# A nanobody against an acidic helical surface of ArsR

The site on ArsR, a bacterial regulatory protein from Thiomonas, posed a mixed chemical problem. Aspartate and glutamate side chains lay among alanines and larger nonpolar residues on a mostly helical surface. Covering nonpolar groups generally helps an interface, but stripping water from the carboxylates beside them is costly.

Target sequence: MTPAPQIFANTLATTDQAQEGDALEAVFQEAAELFAALACPTRLQIVCQLRHGDQTVHGLVDCIDSSQPNISGHLRLLRQAGIVRRERSGRQVTYRLSSTLADALCAAVCIVN

Starting nanobody sequence: EVQLVESGGGLVQPGGSLRLSCAASGFTIGDYFMSWVRQAPGKGLEWIGRITRLGRTKYNPSLKSLVTISRDNSKNTLYLQMNSLRAEDTATYYCYRIEHDIQRLIVKEIIWGQGTTVTVSS

Computed backbone of the complex, before any changes:
Amino acid sequence: MTPAPQIFANTLATTDQAQEGDALEAVFQEAAELFAALACPTRLQIVCQLRHGDQTVHGLVDCIDSSQPNISGHLRLLRQAGIVRRERSGRQVTYRLSSTLADALCAAVCIVN
Amino acid sequence: EVQLVESGGGLVQPGGSLRLSCAASGFTIGDYFMSWVRQAPGKGLEWIGRITRLGRTKYNPSLKSLVTISRDNSKNTLYLQMNSLRAEDTATYYCYRIEHDIQRLIVKEIIWGQGTTVTVSS
């Protein structure tokens, strides 16, 4: 039961008004959680590195002045927020950028040299 | 294939408790906003609550004291705990997965389960 393109109009046909207001809040809640996940210097660096290609934790540690446990913790937060995806291929775990919004935000920052 | 299968419904006495499960396959449950709704016989859908990617919950204010939503990512399963059940809680209970397009501020896709029926009766 996906609402039509108009976020508010289609929930009136299937739910009461309190539930419609909650459906709208859910979209903003997810956006707010994404912004909060990016509000950290190390996580911004990780996202910027991943814009250049998929990386392992070790690859990120090589590029970012931080410890492996700290990088792994930040990756967990980014994955929980839907910004990165973890993929296993054999014994290797790689991370890739999976949020078009996070990509766009970091692209806007990266035009500053 | 993406699927959601609810279970744990059945007959329960008034005042009792019940935990419903929503098992996910074809995707990782912790990567999405997940919700519960119910439909009593002859009634429309009533939203129960949701859980975010980060595990934050929000509930329908009229049900807040009676329900708890949780998930176990290791089992890829969403739960609905219901307490102090009454005859009016008799309904078919559905879980659903929400995918947002937050760049456009819309709901991109909803995937529904088939439902599990709870009957509260003496």
């Amino acid at each position: 039961m996906t609402p039509a393109p108009q976020i508010f109009a289609n929930t009136l046909a299937t739910t009461d008004q309190a539930q419609e207001g909650d459906a709208l809040e859910a979209v903003f809640q997810e956006a707010a959680e994404l912004f909060a996940a990016l509000a950290c210097p190390t996580r911004l660096q990780i996202v910027c590195q991943l814009r250049h290609g998929d990386q392992t934790v070790h690859g990120l540690v090589d590029c970012i002045d931080s410890s492996q446990p700290n990088i792994s913790g930040h990756l967990r937060l980014l994955r929980q927020a839907g910004i990165v995806r973890r993929e296993r291929s054999g014994r290797q775990v790689t991370y890739r950028l999976s949020s078009t919004l996070a990509d766009a935000l970091c692209a806007a920052v990266c035009i500053v040299n | 294939e993406v699927q959601l299968v609810e279970s744990g419904g059945g007959l329960v006495q008034p005042g009792g408790s019940l935990r419903l499960s929503c098992a996910a396959s074809g995707f990782t449950i912790g990567d999405y906003f997940m919700s519960w709704v119910r439909q009593a016989p002859g009634k429309g859908l009533e939203w129960i609550g949701r859980i975010t990617r980060l595990g934050r919950t929000k509930y329908n204010p009229s049900l807040k004291s009676l329900v708890t939503i949780s998930r176990d990512n290791s089992k890829n399963t969403l739960y609905l705990q219901m307490n102090s059940l009454r005859a009016e809680d008799t309904a078919t209970y559905y879980c659903y997965r929400i995918e947002h397009d937050i760049q456009r501020l819309i709901v991109k896709e909803i995937i529904w389960g088939q439902g599990t029926t709870v009957t509260v009766s003496s």

All structures and outcomes described here were predicted, and none was measured. Residues are numbered sequentially along each chain, without an antibody numbering scheme. Each trial changed the binder and was compared with the parent sequence, meaning the best design up to that point.

## Trial 1: Ile110 to Ala

Ile110 in CDR3, which had no consistent contact with the target, was shortened to alanine. The change was computed to be strongly unfavorable. No reliable binding pose emerged, and the contacts did not explain why. The larger side chain may have supported the loop's shape.

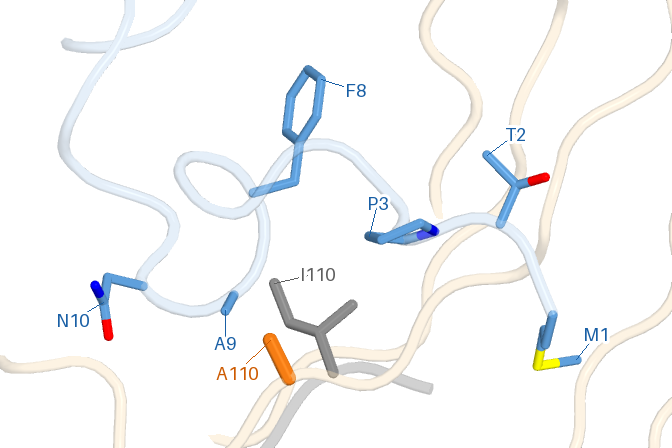
Ile110 to Ala, with the old side chain gray, the new one orange, and target residues including Phe8, Ala9 and Asn10 blue. Only one of the repeated predictions is pictured each time, with dashes for its possible hydrogen bonds; the text follows the consensus of the predictions, so the two can differ.

## Trial 2: Ile110 to Asn

The same isoleucine, without a steady target partner, became asparagine, which is similar in size but polar. This variant was far inferior by the score and could not be placed with confidence. Taken with the alanine result, it suggested that both bulk and nonpolar character mattered here.

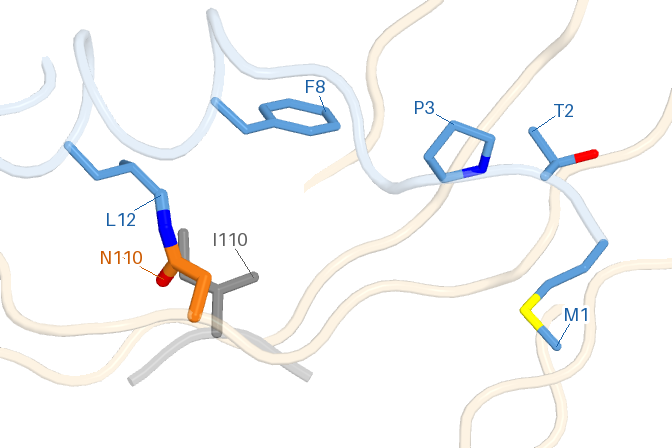
Ile110 to Asn, shown with target Pro3, Phe8 and Leu12.

## Trial 3: Phe33 to His

Histidine replaced Phe33 in CDR1, whose ring rested on target Ala26, Gln29 and Glu30. The result was inferior by the score. Its pose was uncertain, so one could only infer that the more polar ring replaced the original packing poorly.

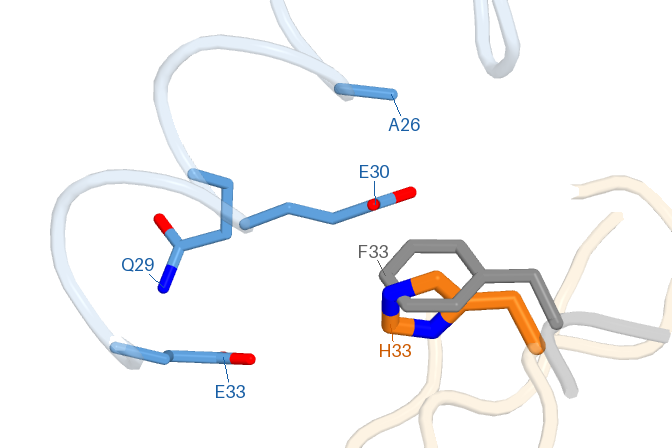
Phe33 to His beside target Ala26, Gln29, Glu30 and Glu33.

## Trial 4: Phe33 to Asp

Phe33 was next changed to aspartate, removing the ring from target Ala26, Gln29 and Glu30. This was computed to be highly unfavorable, and no dependable pose resulted. Repulsion between the new carboxylate and the nearby target glutamates was a likely cause.

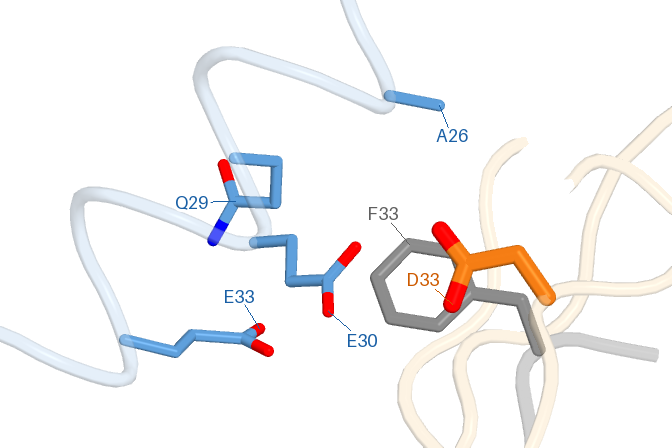
Phe33 to Asp with target Ala26, Gln29, Glu30 and Glu33.

## Trial 5: Arg50 to Ser

Serine replaced Arg50 in CDR2, which formed salt bridges with target Asp22 and Glu25 and lay against Ala26. By the score, the variant was much inferior. Its binding geometry was unresolved, probably because serine had neither the reach nor the charge to pair with those acids.

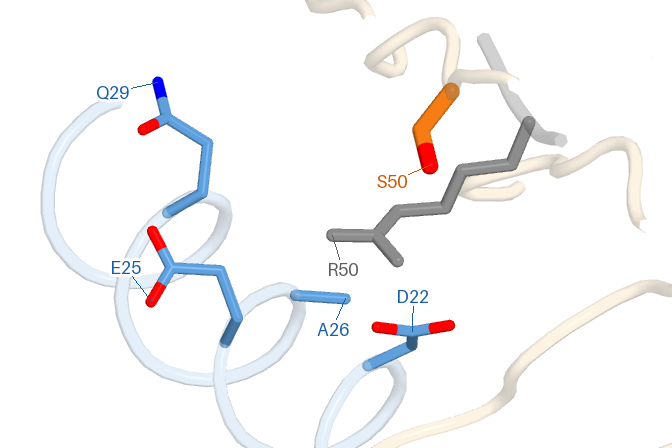
Arg50 to Ser near target Asp22, Glu25 and Ala26.

## Trial 6: Ile102 to Leu

Ile102 in CDR3, in contact with target Glu30, Ala31, Leu34 and Leu101, became its isomer leucine. The change was computed to be favorable and entered the parent sequence.

Leu102 kept those partners except Leu34. Binder Gln103 gained packing against target Thr100, while binder Arg53 lost its salt bridge to target Glu30. Moving the side chain's branch away from the backbone may have let the loop settle more comfortably.

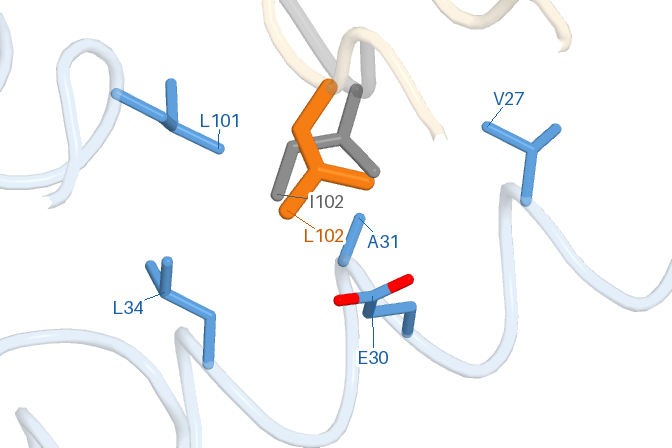
Ile102 to Leu among target Glu30, Ala31, Leu34 and Leu101.

## Trial 7: Arg50 to Asn and Arg53 to Gly

In CDR2, Arg50 became asparagine and Arg53 became glycine. The former had paired with target Asp22 and Glu25, and the latter had hydrogen bonded to the backbone of target Arg79 and Gln80 while touching Ala81. Together the changes were computed to be strongly unfavorable. No trustworthy pose was found. Loss of positive charge plausibly contributed, though the two effects could not be separated.

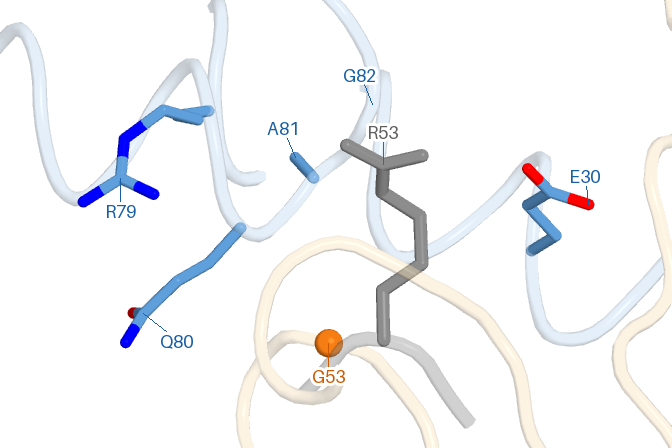
Arg53 to Gly, shown with target Arg79, Gln80 and Ala81.

## Trial 8: Phe33 to Thr and Arg56 to Ala

Threonine replaced the Phe33 ring that covered target Ala26, Gln29 and Glu30, and alanine replaced Arg56 in CDR2, which only grazed target Gln29 and Glu33. The pair was superior by the score, and both changes were carried forward.

Thr33 hydrogen bonded to target Glu30, and Ala56 remained peripheral. Binder His100 gained packing on Glu30, while binder Gln103 lost packing on target Thr100 and Leu101, as did binder Leu105 on target Phe28. A hydroxyl may have suited the carboxylate better than a ring, but neither change was tested alone.

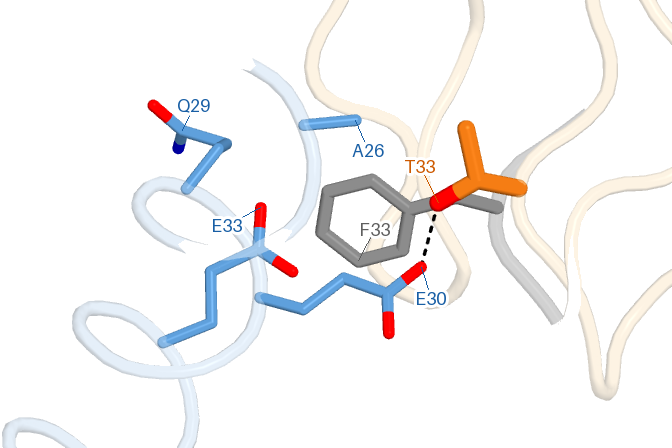
Phe33 to Thr facing target Ala26, Gln29, Glu30 and Glu33.

## Trial 9: Tyr96 to Asp and Asp101 to Ser

In CDR3, Tyr96 became aspartate and Asp101 became serine. The tyrosine had touched target Gln19 and hydrogen bonded to Asp22, whereas Asp101 had only brushed target Val27. The combination proved far inferior by the score.

The binder shifted, leaving both new residues in marginal contact, and its Ser35, Trp47 and Arg50 lost their bonds to target Asp22. Placing an acid near Asp22 was a plausible cause, although the serine may have contributed.

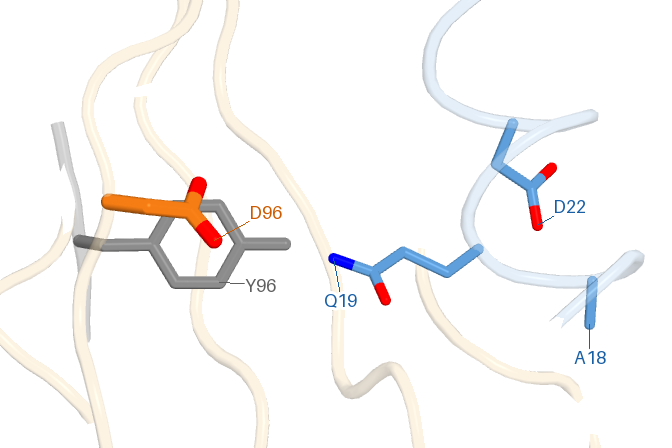
Tyr96 to Asp beside target Ala18, Gln19 and Asp22.

## Trial 10: Arg50 to Val and Arg53 to Tyr

Valine replaced Arg50, the partner of target Asp22 and Glu25. Tyrosine replaced Arg53, which bonded to the backbone of target Gln80 and rested on Ala81 and Gly82. The outcome was computed to be highly unfavorable, with no convincing pose. Nonpolar or aromatic bulk apparently could not substitute for the arginines' charge and hydrogen bonding.

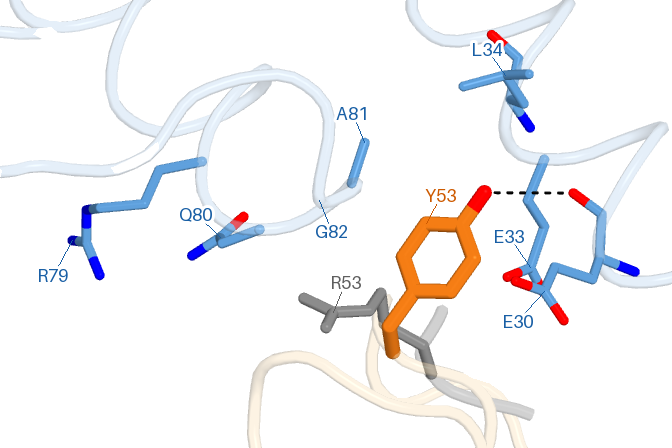
Arg53 to Tyr with target Glu30, Gln80, Ala81 and Gly82.

## Trial 11: Arg53 to Thr

Arg53 alone was changed to threonine, shortening the side chain that reached target Gln80, Ala81 and Gly82. This was much inferior to the parent sequence by the score.

Thr53 hydrogen bonded to and packed against target Glu30 instead, and binder His100 lost its bonds to the backbone of target Ala23 and Val27. The new contacts seemingly did not repay those lost. This trial showed that Arg53 mattered to the prediction even with Arg50 intact.

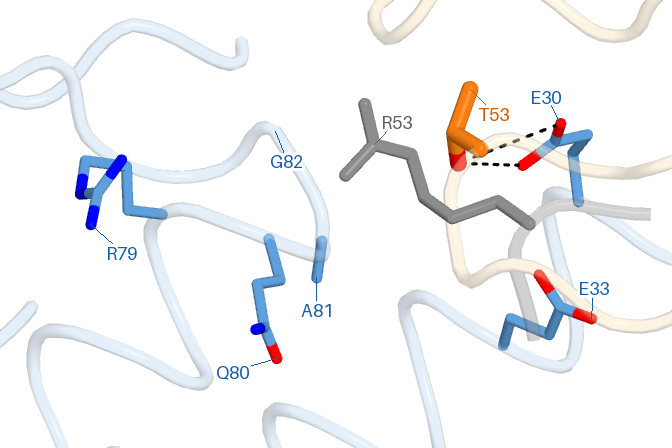
Arg53 to Thr near target Glu30, Gln80 and Ala81.

## Trial 12: Leu54 to Met

Leu54 in CDR2, which lay against target Glu33, Gln80 and Ala81, became methionine. Computed to be favorable, the change joined the parent sequence. Met54 touched the same residues, and binder Leu105 regained contact with target Phe28. A flexible, unbranched chain may have fitted this surface better, though the local contacts showed no difference.

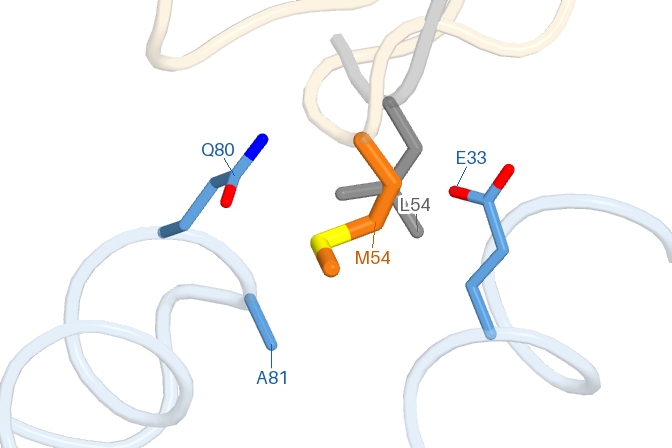
Leu54 to Met against target Glu33, Gln80 and Ala81.

## Trial 13: Thr33 to Tyr

Tyrosine replaced Thr33, a hydrogen bond partner of target Glu30. The variant was inferior by the score, and by a wide margin. Tyr33 bonded to target Glu33 in a shifted pose that gained contacts with target Arg79 and Arg85 but parted binder Ser35 and Trp47 from target Asp22. The hydroxyl probably projected too far to preserve the earlier arrangement.

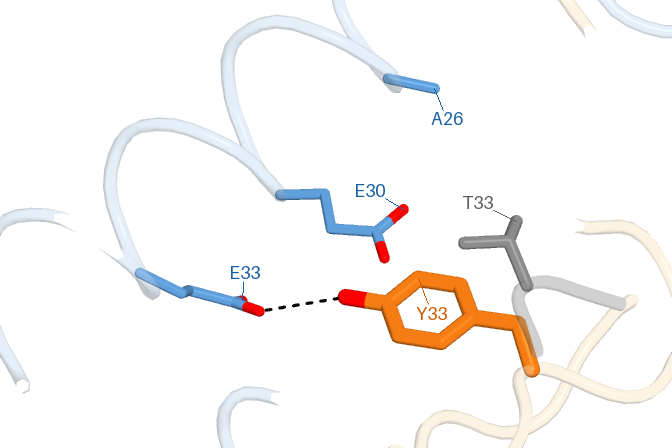
Thr33 to Tyr with target Ala26, Glu30 and Glu33.

## Trial 14: Arg50 to Leu and Lys58 to His

In CDR2, Arg50 became leucine and Lys58 became histidine. Both had formed salt bridges with target Glu25, and Arg50 also with Asp22. The pair was computed to be strongly unfavorable.

Leu50 still touched target Ala26, and His58 bonded to target Gln29, but the salt bridges were gone and the binder moved. Like the other Arg50 variants, this suggested that the acidic patch needed a cationic partner.

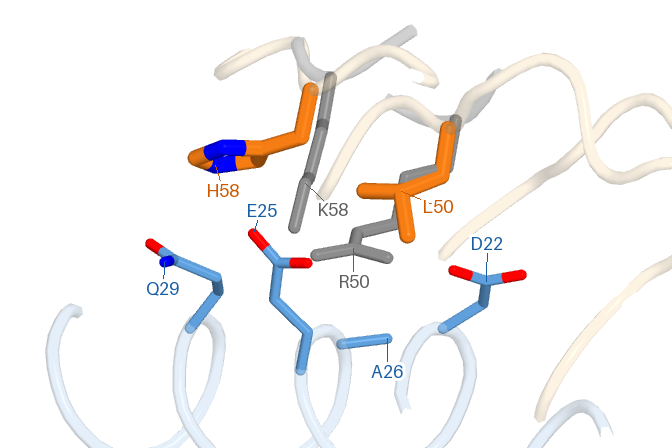
Arg50 to Leu and Lys58 to His beside target Asp22, Glu25, Ala26 and Gln29.

## Trial 15: Leu105 to Val and Ile110 to Leu

In CDR3, valine replaced Leu105, which touched target Val27 and Phe28, and leucine replaced Ile110, which by now rested on target Ile7. The design was far inferior by the score.

Val105 kept the same partners, while Leu110 only skimmed target Phe8. The pose moved, and binder Ser35 and Tyr96 lost their bonds to target Asp22. Side chain shape seemed to matter beyond hydrophobicity, at one position or both.

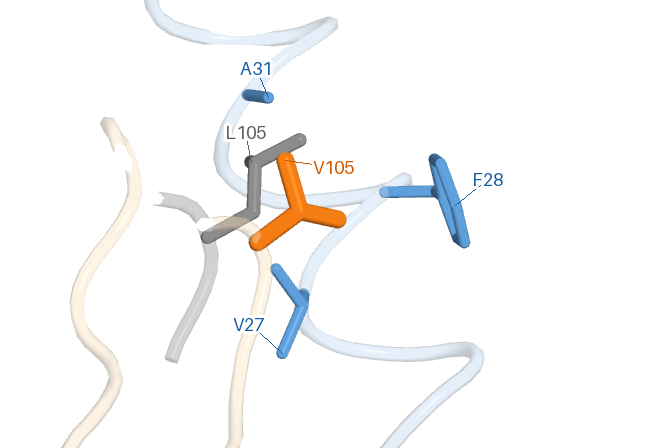
Leu105 to Val with target Val27, Phe28 and Ala31.

## Trial 16: Thr33 to Ile

Changing Thr33 to isoleucine kept the branching but removed the hydroxyl from a residue bonded to target Glu30. This was computed to be highly unfavorable.

Ile33 packed against target Ala26 and Glu30. The binder shifted, and its Arg53 left the backbone of target Gln80 for Glu30. Across the variants at position 33, a small, neutral hydrogen bond donor appeared to fit best.

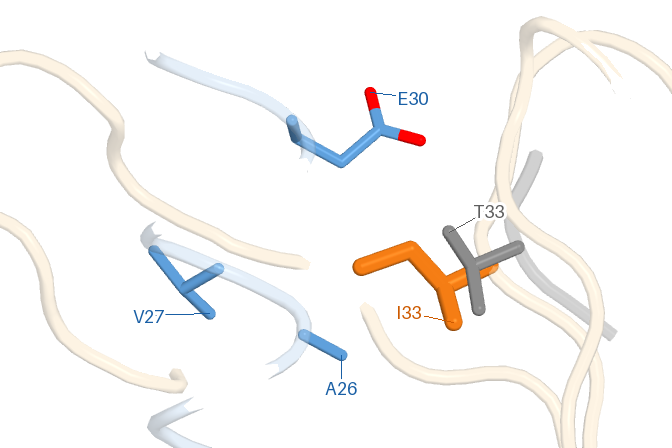
Thr33 to Ile near target Ala26, Val27 and Glu30.

## Trial 17: Asp101 to Val and Val107 to Thr

In CDR3, Asp101, in faint contact with target Val27, became valine, and Val107, seated on target Ala23 and Leu24, became threonine. By the score the result was greatly inferior, and its pose was unreliable. A hydroxyl on that nonpolar patch may have been costly, or Asp101 may have helped shape the loop.

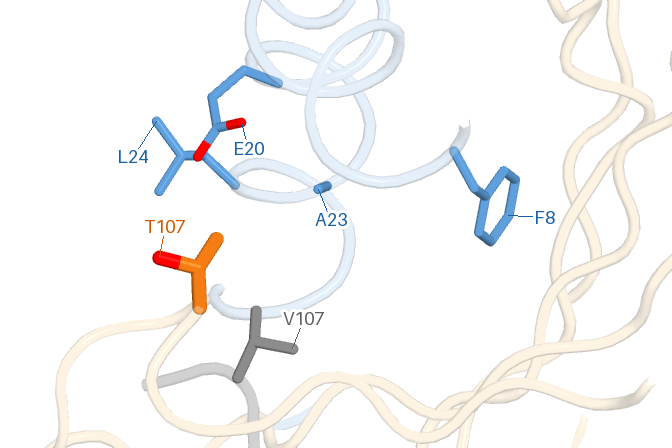
Val107 to Thr, shown with target Phe8, Ala23 and Leu24.

## Trial 18: His100 to Phe

Phenylalanine replaced His100 in CDR3. The histidine had hydrogen bonded to target Glu30 and the backbone of Ala23 and Val27, while packing against Ala26, Val27 and Glu30. The change was computed to be unfavorable. Phe100 retained the packing in a shifted pose but none of the hydrogen bonds, suggesting that a ring supplied only part of what histidine offered.

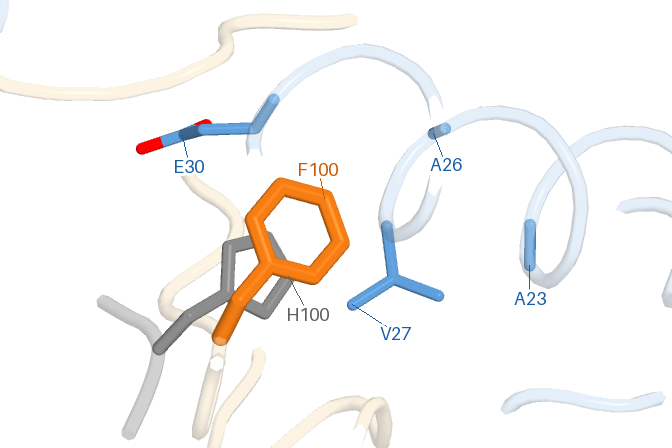
His100 to Phe among target Ala23, Ala26, Val27 and Glu30.

## Trial 19: Met54 to Asp and His100 to Lys

Aspartate replaced Met54, which touched target Glu33, Gln80 and Ala81, and lysine replaced His100, which engaged the target helix between Ala23 and Glu30. The variant was far inferior by the score and had no well-defined pose. Asp54 may have repelled target Glu33, and lysine may have fitted poorly where the ring had sat, but the trial did not distinguish these causes.

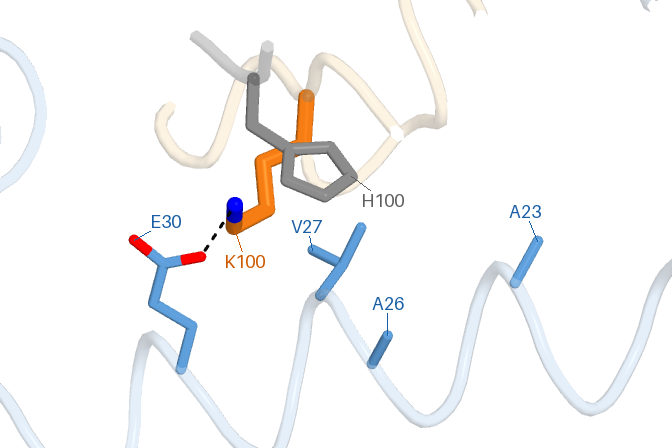
His100 to Lys with target Ala23, Ala26, Val27 and Glu30.

## The final design

The best design carried Ile102 to Leu, Phe33 to Thr, Arg56 to Ala and Leu54 to Met. It was far superior to the start by the score, and its interface was predicted with confidence.

Final nanobody sequence: EVQLVESGGGLVQPGGSLRLSCAASGFTIGDYTMSWVRQAPGKGLEWIGRITRMGATKYNPSLKSLVTISRDNSKNTLYLQMNSLRAEDTATYYCYRIEHDLQRLIVKEIIWGQGTTVTVSS

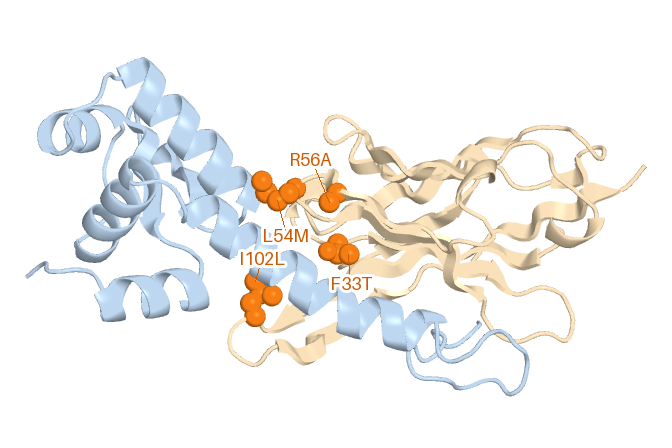
The final complex, with the target pale blue, the binder pale orange and side chains that differ from the start as orange spheres.

## What this target wants from a binder

The predictions favored charged or hydrogen bonding partners for the target's acids. Binder Arg50 paired with target Asp22 and Glu25, joined by binder Lys58 at Glu25 and by binder Ser35, Trp47 and Tyr96 at Asp22. Around target Glu30, the preferred binder residues were a compact threonine at 33 and a histidine at 100 that both packed and hydrogen bonded. Near target Gln80 and Ala81, they were a long arginine at 53 and a flexible methionine at 54.

Aliphatic CDR3 side chains were favored over the nonpolar surface: Leu102 on target Ala31, Leu105 on target Val27 and Phe28, Val107 on target Ala23 and Leu24, and Ile110 on target Ile7. Binder positions 58, 96, 105 and 107 were varied only alongside other changes, so their preferences were less certain.

The predictions argued against removing Arg50 or Arg53, placing acids opposite the target's carboxylates, enlarging Thr33, or making Ile110 small or polar. Several inferior variants gained contacts while losing bonds to target Asp22, so the favored designs refined the local fit while keeping that acid paired.